A lysine on a loop of the target, bacterial N(4)-acetylcytidine amidohydrolase, offers a positive charge at a site rich in acidic and hydrophobic residues. What should a nanobody bring to such a surface?

Target sequence: MSQSEITFFQRFEADILLGKKTITIRDESEKDYVPNSVVQVSTYEEGRWFCELKIQSVNAIKFSELSDFHATQENMTLSELKDIIQDIYPNIEKLYVISYEFIG

Starting nanobody: QLQLQESGPGLVKPSETLSLTCTVSGGSVSNRLYYWGWIRQPPGKGLEWIGHIDHIGITYYNPSLENRVTISVDTSKNQFSLKLSSVTAADTAVYYCARLAIIEGSPSSIAYRGQGTLVTVSS

In silico complex, binder last:
């Protein structure tokens, strides 16, 4: 089942609109985005729509392959990123990196 | 294992202040990777975000409530609290405290809620 909507915390809104945050890291339950499709973006806090993104790719990576690039996209250190992902997804081994482009 | 426990009066009179405390065990309110917040569900309605506070005391409130709401943290007791002033019957709801991971993910993954406590506003 493909998804046409996606949410982010408000703290990410500015970076998405400026093209500085170009990926999101999700688990298997949120992997079903279609490359070249357009998704509607809203804030987690209030559900406020703020933009559209064009999905570029969805690639599986291992938890062990998280790098400084991924951490920088999340505005944290790599150690912090790994800790928070393990906390919300205990024992996760596979993540999905969804790459996108801000279009409006 | 993280546990969040709401406490406070279940009955509040109109025009008074609703006051709730959330006690955190298995985690720390001082952890920079989380927000600590309050959500409520009025009878027959959806969940409404009230606000949240970070590890250093910066707050974000729902604009519809911000003139009546105060969220605070007590690091010595590992607790955070909600005060909602000048309540009316419209404030009757189940109130949940929550830990919110500051990363994207499914709602069930990033939000860990307590069991909730019903607060009835009645004369």
């Amino acid at each position: 089942m493909s998804q046409s909507e996606i949410t982010f915390f408000q703290r990410f809104e500015a970076d998405i609109l400026l093209g500085k945050k170009t990926i999101t890291i999700r688990d298997e339950s949120e992997k079903d985005y279609v490359p070249n499709s357009v998704v509607q973006v809203s804030t987690y806090e209030e559900g406020r729509w703020f933009c559209e993104l064009k999905i570029q790719s969805v690639n599986a990576i291992k938890f062990s392959e998280l790098s400084d690039f991924h951490a920088t996209q999340e505005n944290m250190t790599l150690s912090e990123l790994k800790d928070i992902i393990q906390d919300i997804y205990p024992n996760i081994e596979k993540l999905y990196v969804i790459s996108y482009e801000f279009i409006g | 294992q993280l546990q969040l426990q709401e406490s406070g009066p279940g009955l509040v009179k109109p025009s008074e202040t609703l006051s709730l405390t959330c006690t955190v065990s298995g985690g720390s309110v001082s952890n920079r990777l989380y927000y600590w917040g309050w959500i409520r569900q009025p009878p027959g309605k959806g969940l409404e975000w009230i606000g949240h506070i970070d590890h250093i005391g910066i707050t974000y409130y729902n604009p519809s409530l911000e003139n009546r709401v105060t969220i605070s943290v007590d690091t010595s007791k590992n607790q955070f609290s909600l005060k909602l002033s000048s309540v009316t019957a419209a404030d009757t709801a189940v109130y949940y405290c929550a830990r919110l991971a500051i990363i994207e993910g499914s709602p069930s993954s990033i939000a860990y809620r307590g069991q909730g406590t019903l607060v009835t506003v009645s004369s």

Every structure here is modelled, and every outcome rests on a computed interface score that no experiment has checked. Numbering runs sequentially along each chain and follows no antibody scheme.

The lysine is target K21, and in the starting model it pairs with binder E104 in CDR3. The rest of that loop reaches target F9, R11, Y44, I84 and Y89, among others. CDR1 lies against the target helix bearing E80, I84 and D87, while CDR2 and the framework meet the target loop at E45 and E46. Each step changes the binder and is compared with the reference, the best design so far.

## Step 1: A111K

What does A111K, a positive charge late in CDR3, do?

Prediction: The score is about level, and the reference stays. Alanine only grazes target Y44, and lysine only grazes target D87, I88 and P90. Although an acid is nearby, the new charge forms no salt bridge.

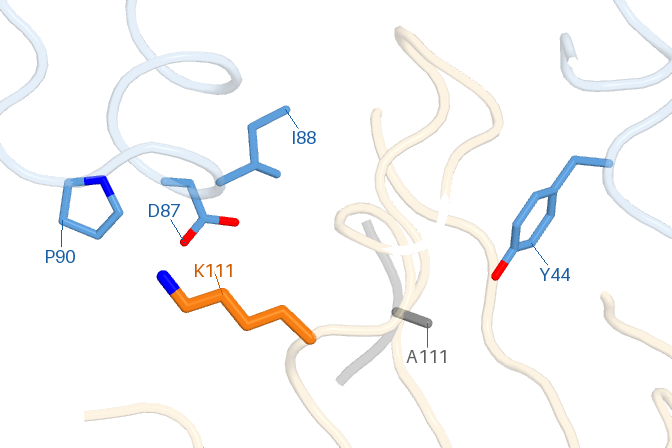
A111K near target Y44, D87, I88 and P90, with the old side chain gray, the new one orange and target residues blue. Dashes in these pictures mark polar contacts in a single prediction; the text follows the consensus of the predictions, so the two can differ.

## Step 2: S109M

How does S109M, a longer and oilier side chain in CDR3, fare?

Prediction: Neither gain nor loss, so serine stays. Both residues rest against target Y89. Binder A101 picks up target I88 while binder I110 lets go of target Y44, which may amount to an even trade.

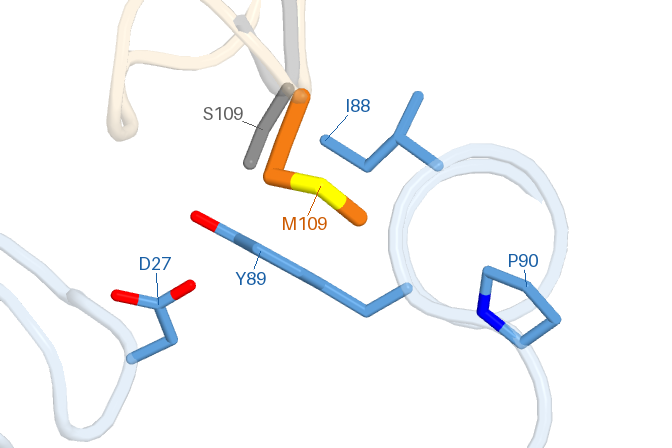
S109M beside target D27, I88, Y89 and P90.

## Step 3: S108N

What about S108N, an amide one position earlier?

Prediction: A gain, and this design becomes the reference. Serine has no stable partner, whereas asparagine hydrogen-bonds to target D27, E30 and Y89 and lies against that tyrosine. An amide reaches farther than a hydroxyl and can both donate and accept hydrogen bonds, which probably suits this acidic patch. The loop also adds backbone hydrogen bonds, from binder E104 to target F9 and binder G105 to target T7, though binder S109 leaves target Y89.

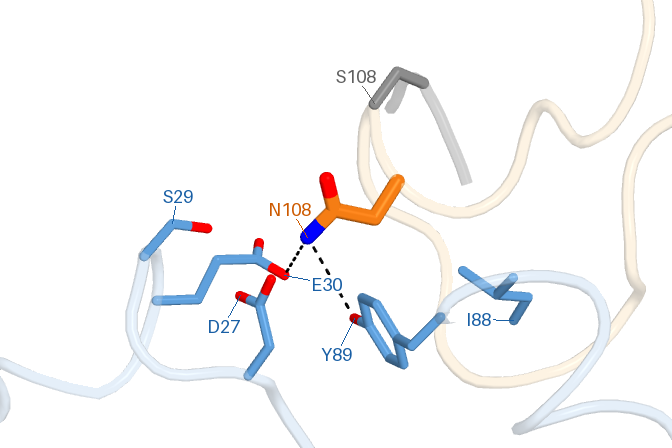
S108N with target D27, S29, E30 and Y89, the old binder laid onto the new pose.

## Step 4: S106F

What happens when S106F puts an aromatic ring in the middle of CDR3?

Prediction: The design is inferior by the score and is set aside. Serine hydrogen-bonds to target E30, while phenylalanine merely brushes target T7, E30, Y44 and Y89. Binder P107 also comes away from target Y44, suggesting that the bulky ring disturbs the loop without finding a seat.

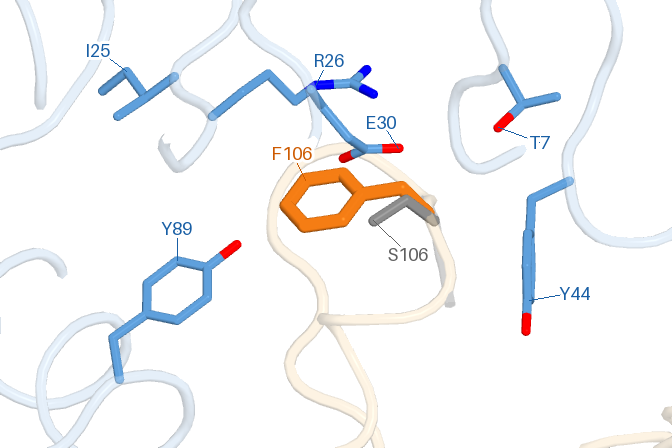
S106F among target T7, E30, Y44 and Y89.

## Step 5: R32S+G105A+P107D+N108D

Where does R32S+G105A+P107D+N108D, one change in CDR1 and three in CDR3, lead?

Prediction: To a large loss, and none is kept. Binder position 32 gives up its salt bridge to target E80, 107 its packing with target Y44, and 108 its hydrogen bonds. Position 105 trades a backbone bond to target T7 for contact with target Y89, and the whole pose shifts. Adding aspartates near an acidic surface while removing an arginine plausibly causes repulsion, but no single change can be blamed.

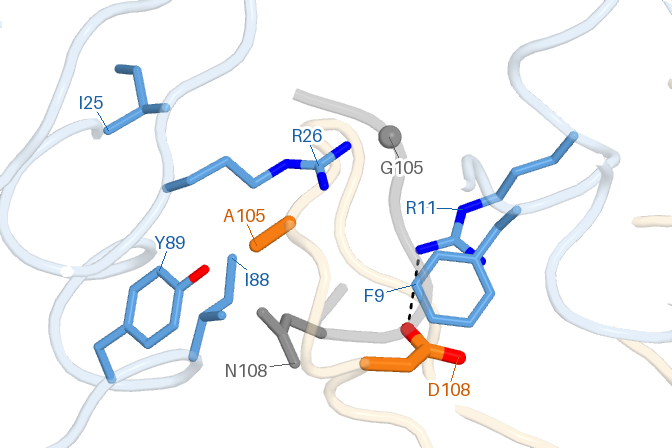
N108D and G105A with target F9, R11, I88 and Y89, the old binder laid onto the new pose.

## Step 6: P107R

Does it matter if P107R replaces the rigid CDR3 proline with a flexible cation?

Prediction: The score hardly moves, and the reference holds. Proline sits against target Y44, which arginine only skims, and binder L33 loses target M76. Neither contact appears decisive here.

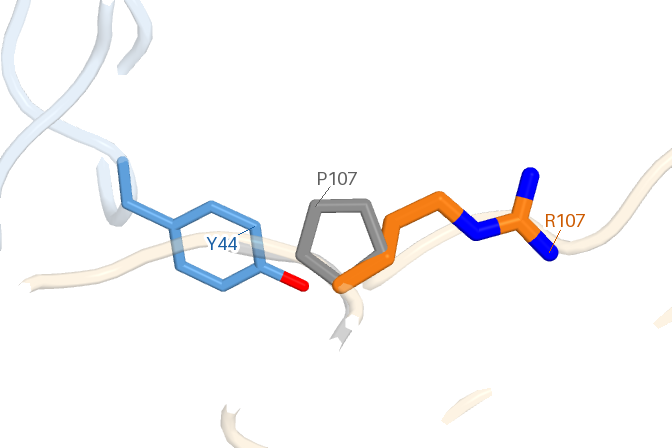
P107R next to target Y44.

## Step 7: Y35H

What follows from Y35H, one ring for another in CDR1?

Prediction: The design is far inferior by the score, so tyrosine stays. Tyrosine leans on target F9, but the smaller, more polar histidine finds no lasting contact. Farther off, binder P63 loses target E46 and binder N108 loses its bond to target D27. The aromatic pairing seems to help seat the wider interface.

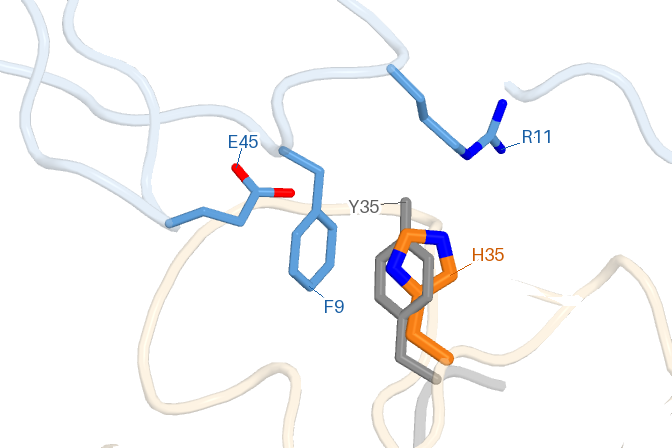
Y35H with target F9, R11 and E45.

## Step 8: R32N+I103L+G105T+P107I

How does R32N+I103L+G105T+P107I, spanning CDR1 and CDR3, compare?

Prediction: A large loss, leaving the reference in place. The salt bridge from binder position 32 to target E80 disappears. Leucine at 103 keeps target E74 but exchanges target I84 and I85 for I88. Position 105 loses its backbone bond to target T7, 107 leaves target Y44, and binder E104 loses its backbone pairing with target F9. The branched threonine and isoleucine may distort CDR3, though the four effects cannot be separated.

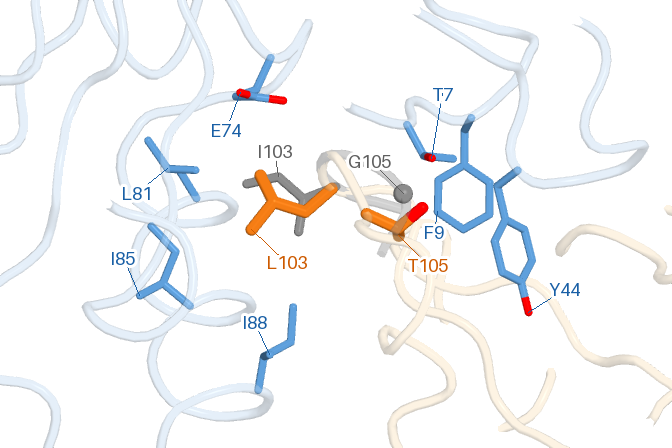
I103L and G105T with target T7, F9, E74, I85 and I88.

## Step 9: S106H

What does S106H, a ring able to form hydrogen bonds, bring to CDR3?

Prediction: A loss, so serine remains. Histidine preserves the hydrogen bond to target E30 and adds packing against target R26 and E30. Yet binder P107 loses target Y44, as it does with phenylalanine at 106, and binder N108 loses its bond to target Y89. Both rings unsettle their neighbours, so size is the likelier problem.

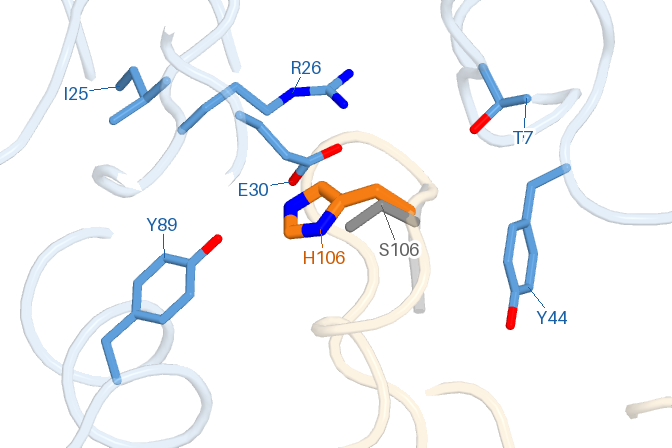
S106H among target R26, E30, Y44 and Y89.

## Step 10: R32Q

What is the effect of R32Q, which removes a charge from CDR1?

Prediction: A near tie, and arginine is retained. Glutamine replaces the salt bridge to target E80 with a hydrogen bond, while binder L33 slips off target M76. A neutral polar partner for this acid appears sufficient.

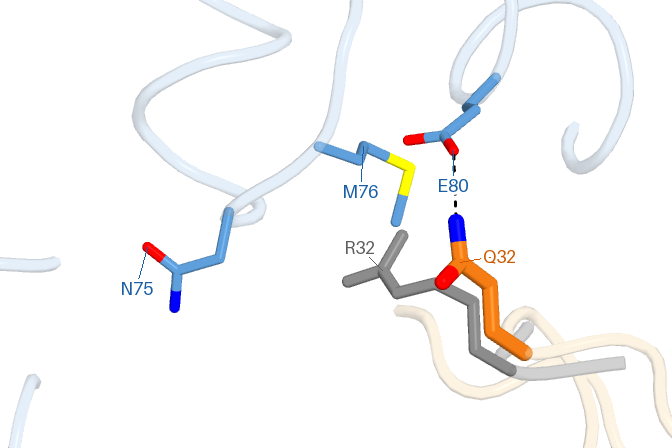
R32Q beside target N75, M76 and E80.

## Step 11: R99N+I102F+E104Q+P107L

How do the four CDR3 changes R99N+I102F+E104Q+P107L turn out?

Prediction: Together they are inferior by the score and are dropped. Binder position 99 loses its salt bridge to target D87. Glutamine at 104 keeps the backbone pairing with target F9 but leaves target K21, T24 and I25, bonding to target Y89 instead. Phenylalanine at 102 holds target R11 as isoleucine does, and leucine at 107 scarcely reaches target Y44. The lost salt bridges are plausible causes, but neither is tested alone here.

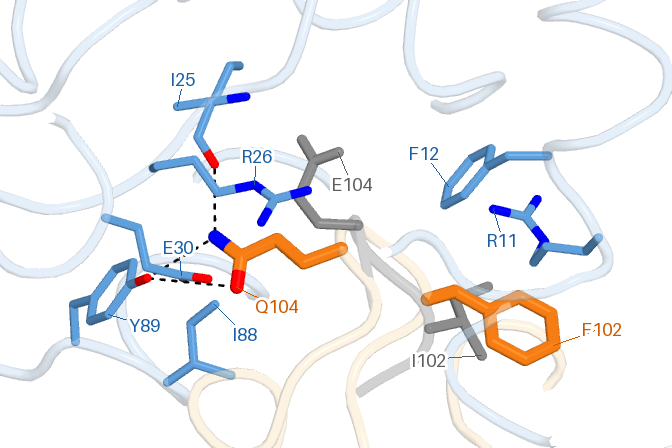
E104Q and I102F with target R11, I25, R26 and Y89.

## Step 12: E104M

What if E104M swaps the CDR3 acid for an uncharged, flexible chain?

Prediction: The design is superior by the score and becomes the reference. Glutamate's salt bridge to target K21 and hydrogen bonds to target T24 and I25 go, but so does its closeness to the like charge of target E74. Methionine keeps the backbone pairing with target F9 and nestles against target R26, I88 and Y89. In this version of the loop, new packing and relief from repulsion may outweigh the lost polar bonds.

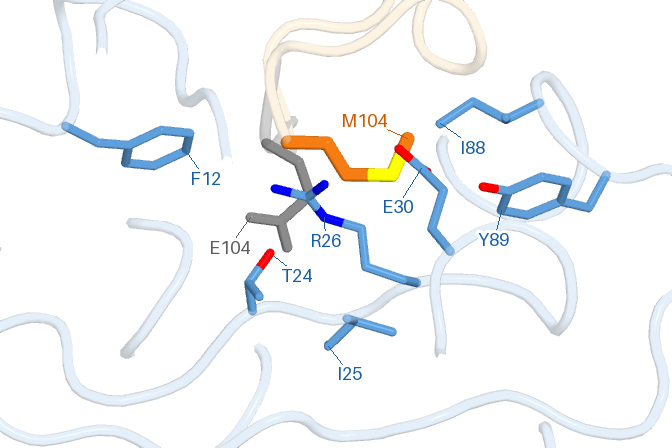
E104M with target T24, I25, R26, I88 and Y89.

## Step 13: N108Y

How does the score respond to N108Y, from amide to phenol in CDR3?

Prediction: With a large loss, so asparagine stays. In the reference it hydrogen-bonds to target D27, S29, E30 and Y89. Tyrosine lies against target S29 and E30 but makes none of those bonds. As with serine in step 3, a hydroxyl apparently cannot stand in for a well-placed amide.

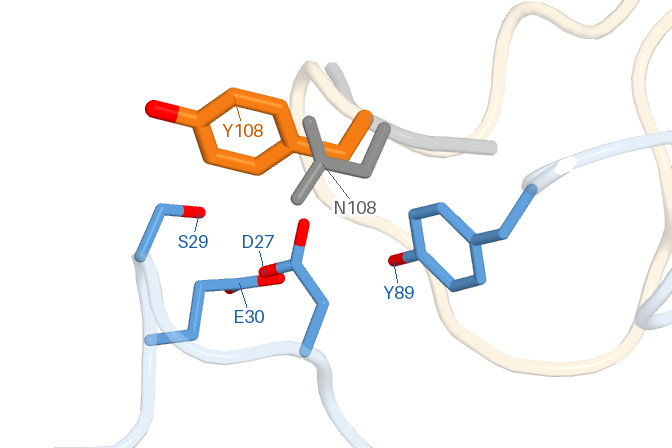
N108Y facing target D27, S29, E30 and Y89.

## Step 14: Y60F

What comes of Y60F, which takes a hydroxyl off CDR2?

Prediction: No appreciable difference, and the reference stands. Either ring contacts target Q10 and E45, so the hydroxyl seems dispensable.

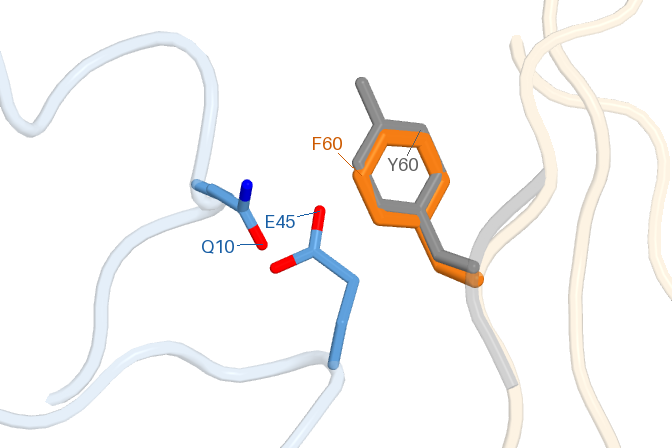
Y60F against target Q10 and E45.

## Step 15: P107R

How does P107R fare now that CDR3 carries M104?

Prediction: It comes out about even again and is not adopted. Proline and arginine both make only glancing contact with target Y44. Binder H52 gains a hydrogen bond to target E45, with no evident benefit.

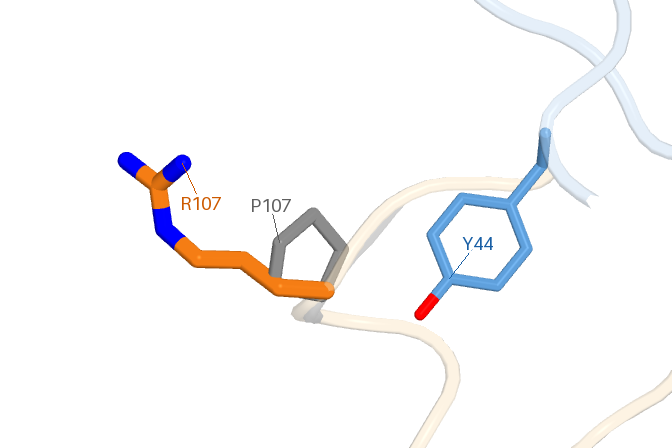
P107R near target Y44.

## Step 16: G105F

What happens when G105F gives a CDR3 glycine a large side chain?

Prediction: The score is essentially unchanged, and glycine stays. In place of glycine's backbone bond to target T7, phenylalanine pairs with the backbone of target D27 and fits against target I25, I84, I85, I88 and Y89. Meanwhile binder Y34 and A101 lose target I84, and A101 also loses target I88. The ring may largely be taking over hydrophobic surface that the binder already uses.

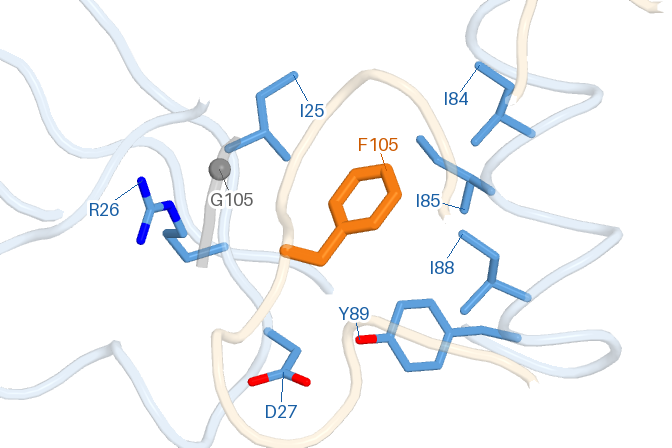
G105F with target I25, D27, I84, I85, I88 and Y89, the old binder laid onto the new pose.

## Step 17: I110P

What does I110P, a backbone constraint late in CDR3, do to the score?

Prediction: Very little, so the reference is kept. Neither residue holds a steady contact with the target. Binder M104 loses target I88, and binder N108 loses its bonds to target D27 and S29. The contacts do not explain why this goes unpenalized.

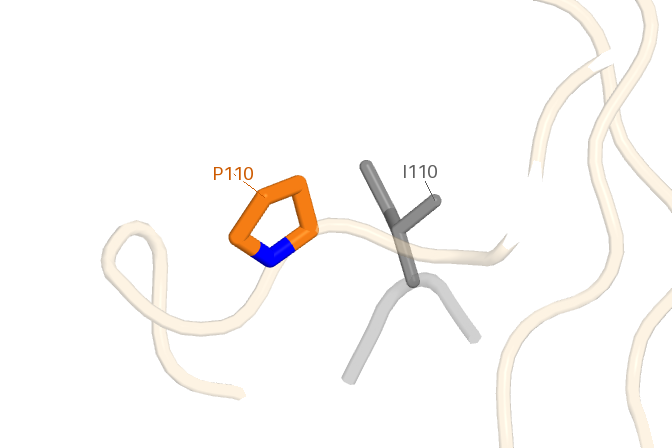
I110P, with no target residue close enough to be drawn.

## Step 18: R32K

And R32K, one cation for another in CDR1?

Prediction: The two designs are on a par, and arginine stays. Lysine maintains the salt bridge to target E80. Together with R32Q, this suggests that several long polar side chains serve here.

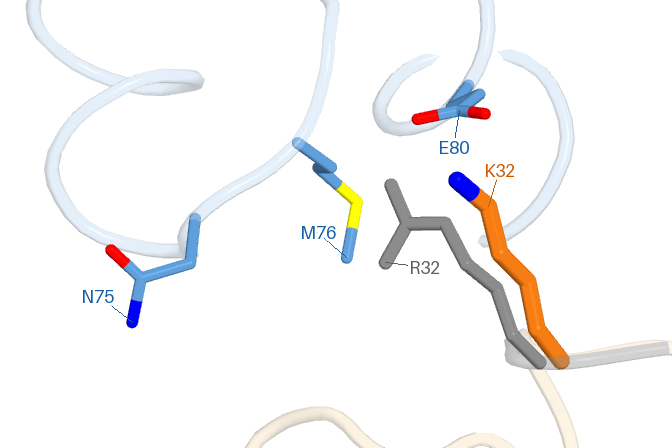
R32K beside target N75, M76 and E80.

## Step 19: I56S+M104E+P107R+I110P

What results from I56S+M104E+P107R+I110P, one change in CDR2 and three in CDR3?

Prediction: A gain, and all four enter the reference. Binder position 56 has no stable target contact before or after. Glutamate at 104 gives up methionine's packing and recovers its bonds to target K21, T24 and I25, again close to target E74. Arginine at 107 now lies along target Y44 and hydrogen-bonds to its backbone. Proline at 110 covers target I88 and Y89, which methionine has vacated, while binder N108 loses its bonds to target D27 and E30.

Alone, P107R and I110P are neutral, and M104E reverses a predicted gain. The changes may therefore cooperate, with proline covering the hydrophobic patch while glutamate serves the lysine. None can take sole credit, and a contribution from I56S cannot be excluded.

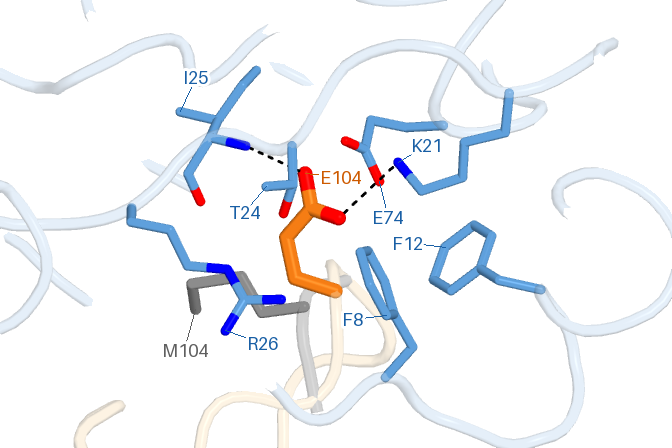
M104E with target K21, T24, I25, R26 and E74.

## What the target asks of a binder

The design from step 19 is the best overall, far superior to the start by the score, and its interface is predicted with confidence. It differs from the start by I56S+P107R+S108N+I110P.

Final nanobody: QLQLQESGPGLVKPSETLSLTCTVSGGSVSNRLYYWGWIRQPPGKGLEWIGHIDHSGITYYNPSLENRVTISVDTSKNQFSLKLSSVTAADTAVYYCARLAIIEGSRNSPAYRGQGTLVTVSS

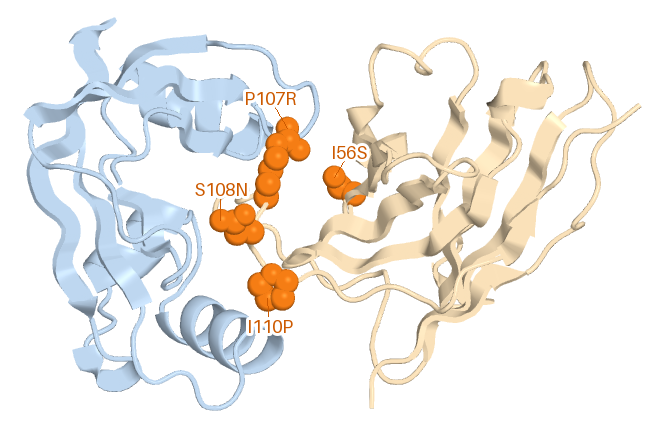
The final complex, with the target pale blue, the binder pale orange and side chains that differ from the start as orange spheres.

The predictions most clearly favor three binder residues: tyrosine at 35 against target F9, a small serine at 106 beside target E30, and asparagine at 108 to hydrogen-bond with the target loop from D27 to E30. At binder position 104 the preference depends on context, with either methionine against target I88 and Y89, or glutamate paired with target K21 when binder R107 meets target Y44 and binder P110 covers that hydrophobic patch.

The favored designs also keep binder R99 paired with target D87, binder I102 against target R11, and binder L33, Y34, A101 and I103 along the target helix around I84, though no step isolates their roles. There is more latitude at binder position 32, where arginine, lysine or glutamine can meet target E80, at 60, where either tested ring serves, and at 105, which tolerates phenylalanine.

The predictions argue against histidine at 35, rings at 106 or 108, and combinations that strip salt bridges or add acids at 107 and 108. They also favor retrying neutral changes in company, since a side chain's contacts can depend on the rest of the loop.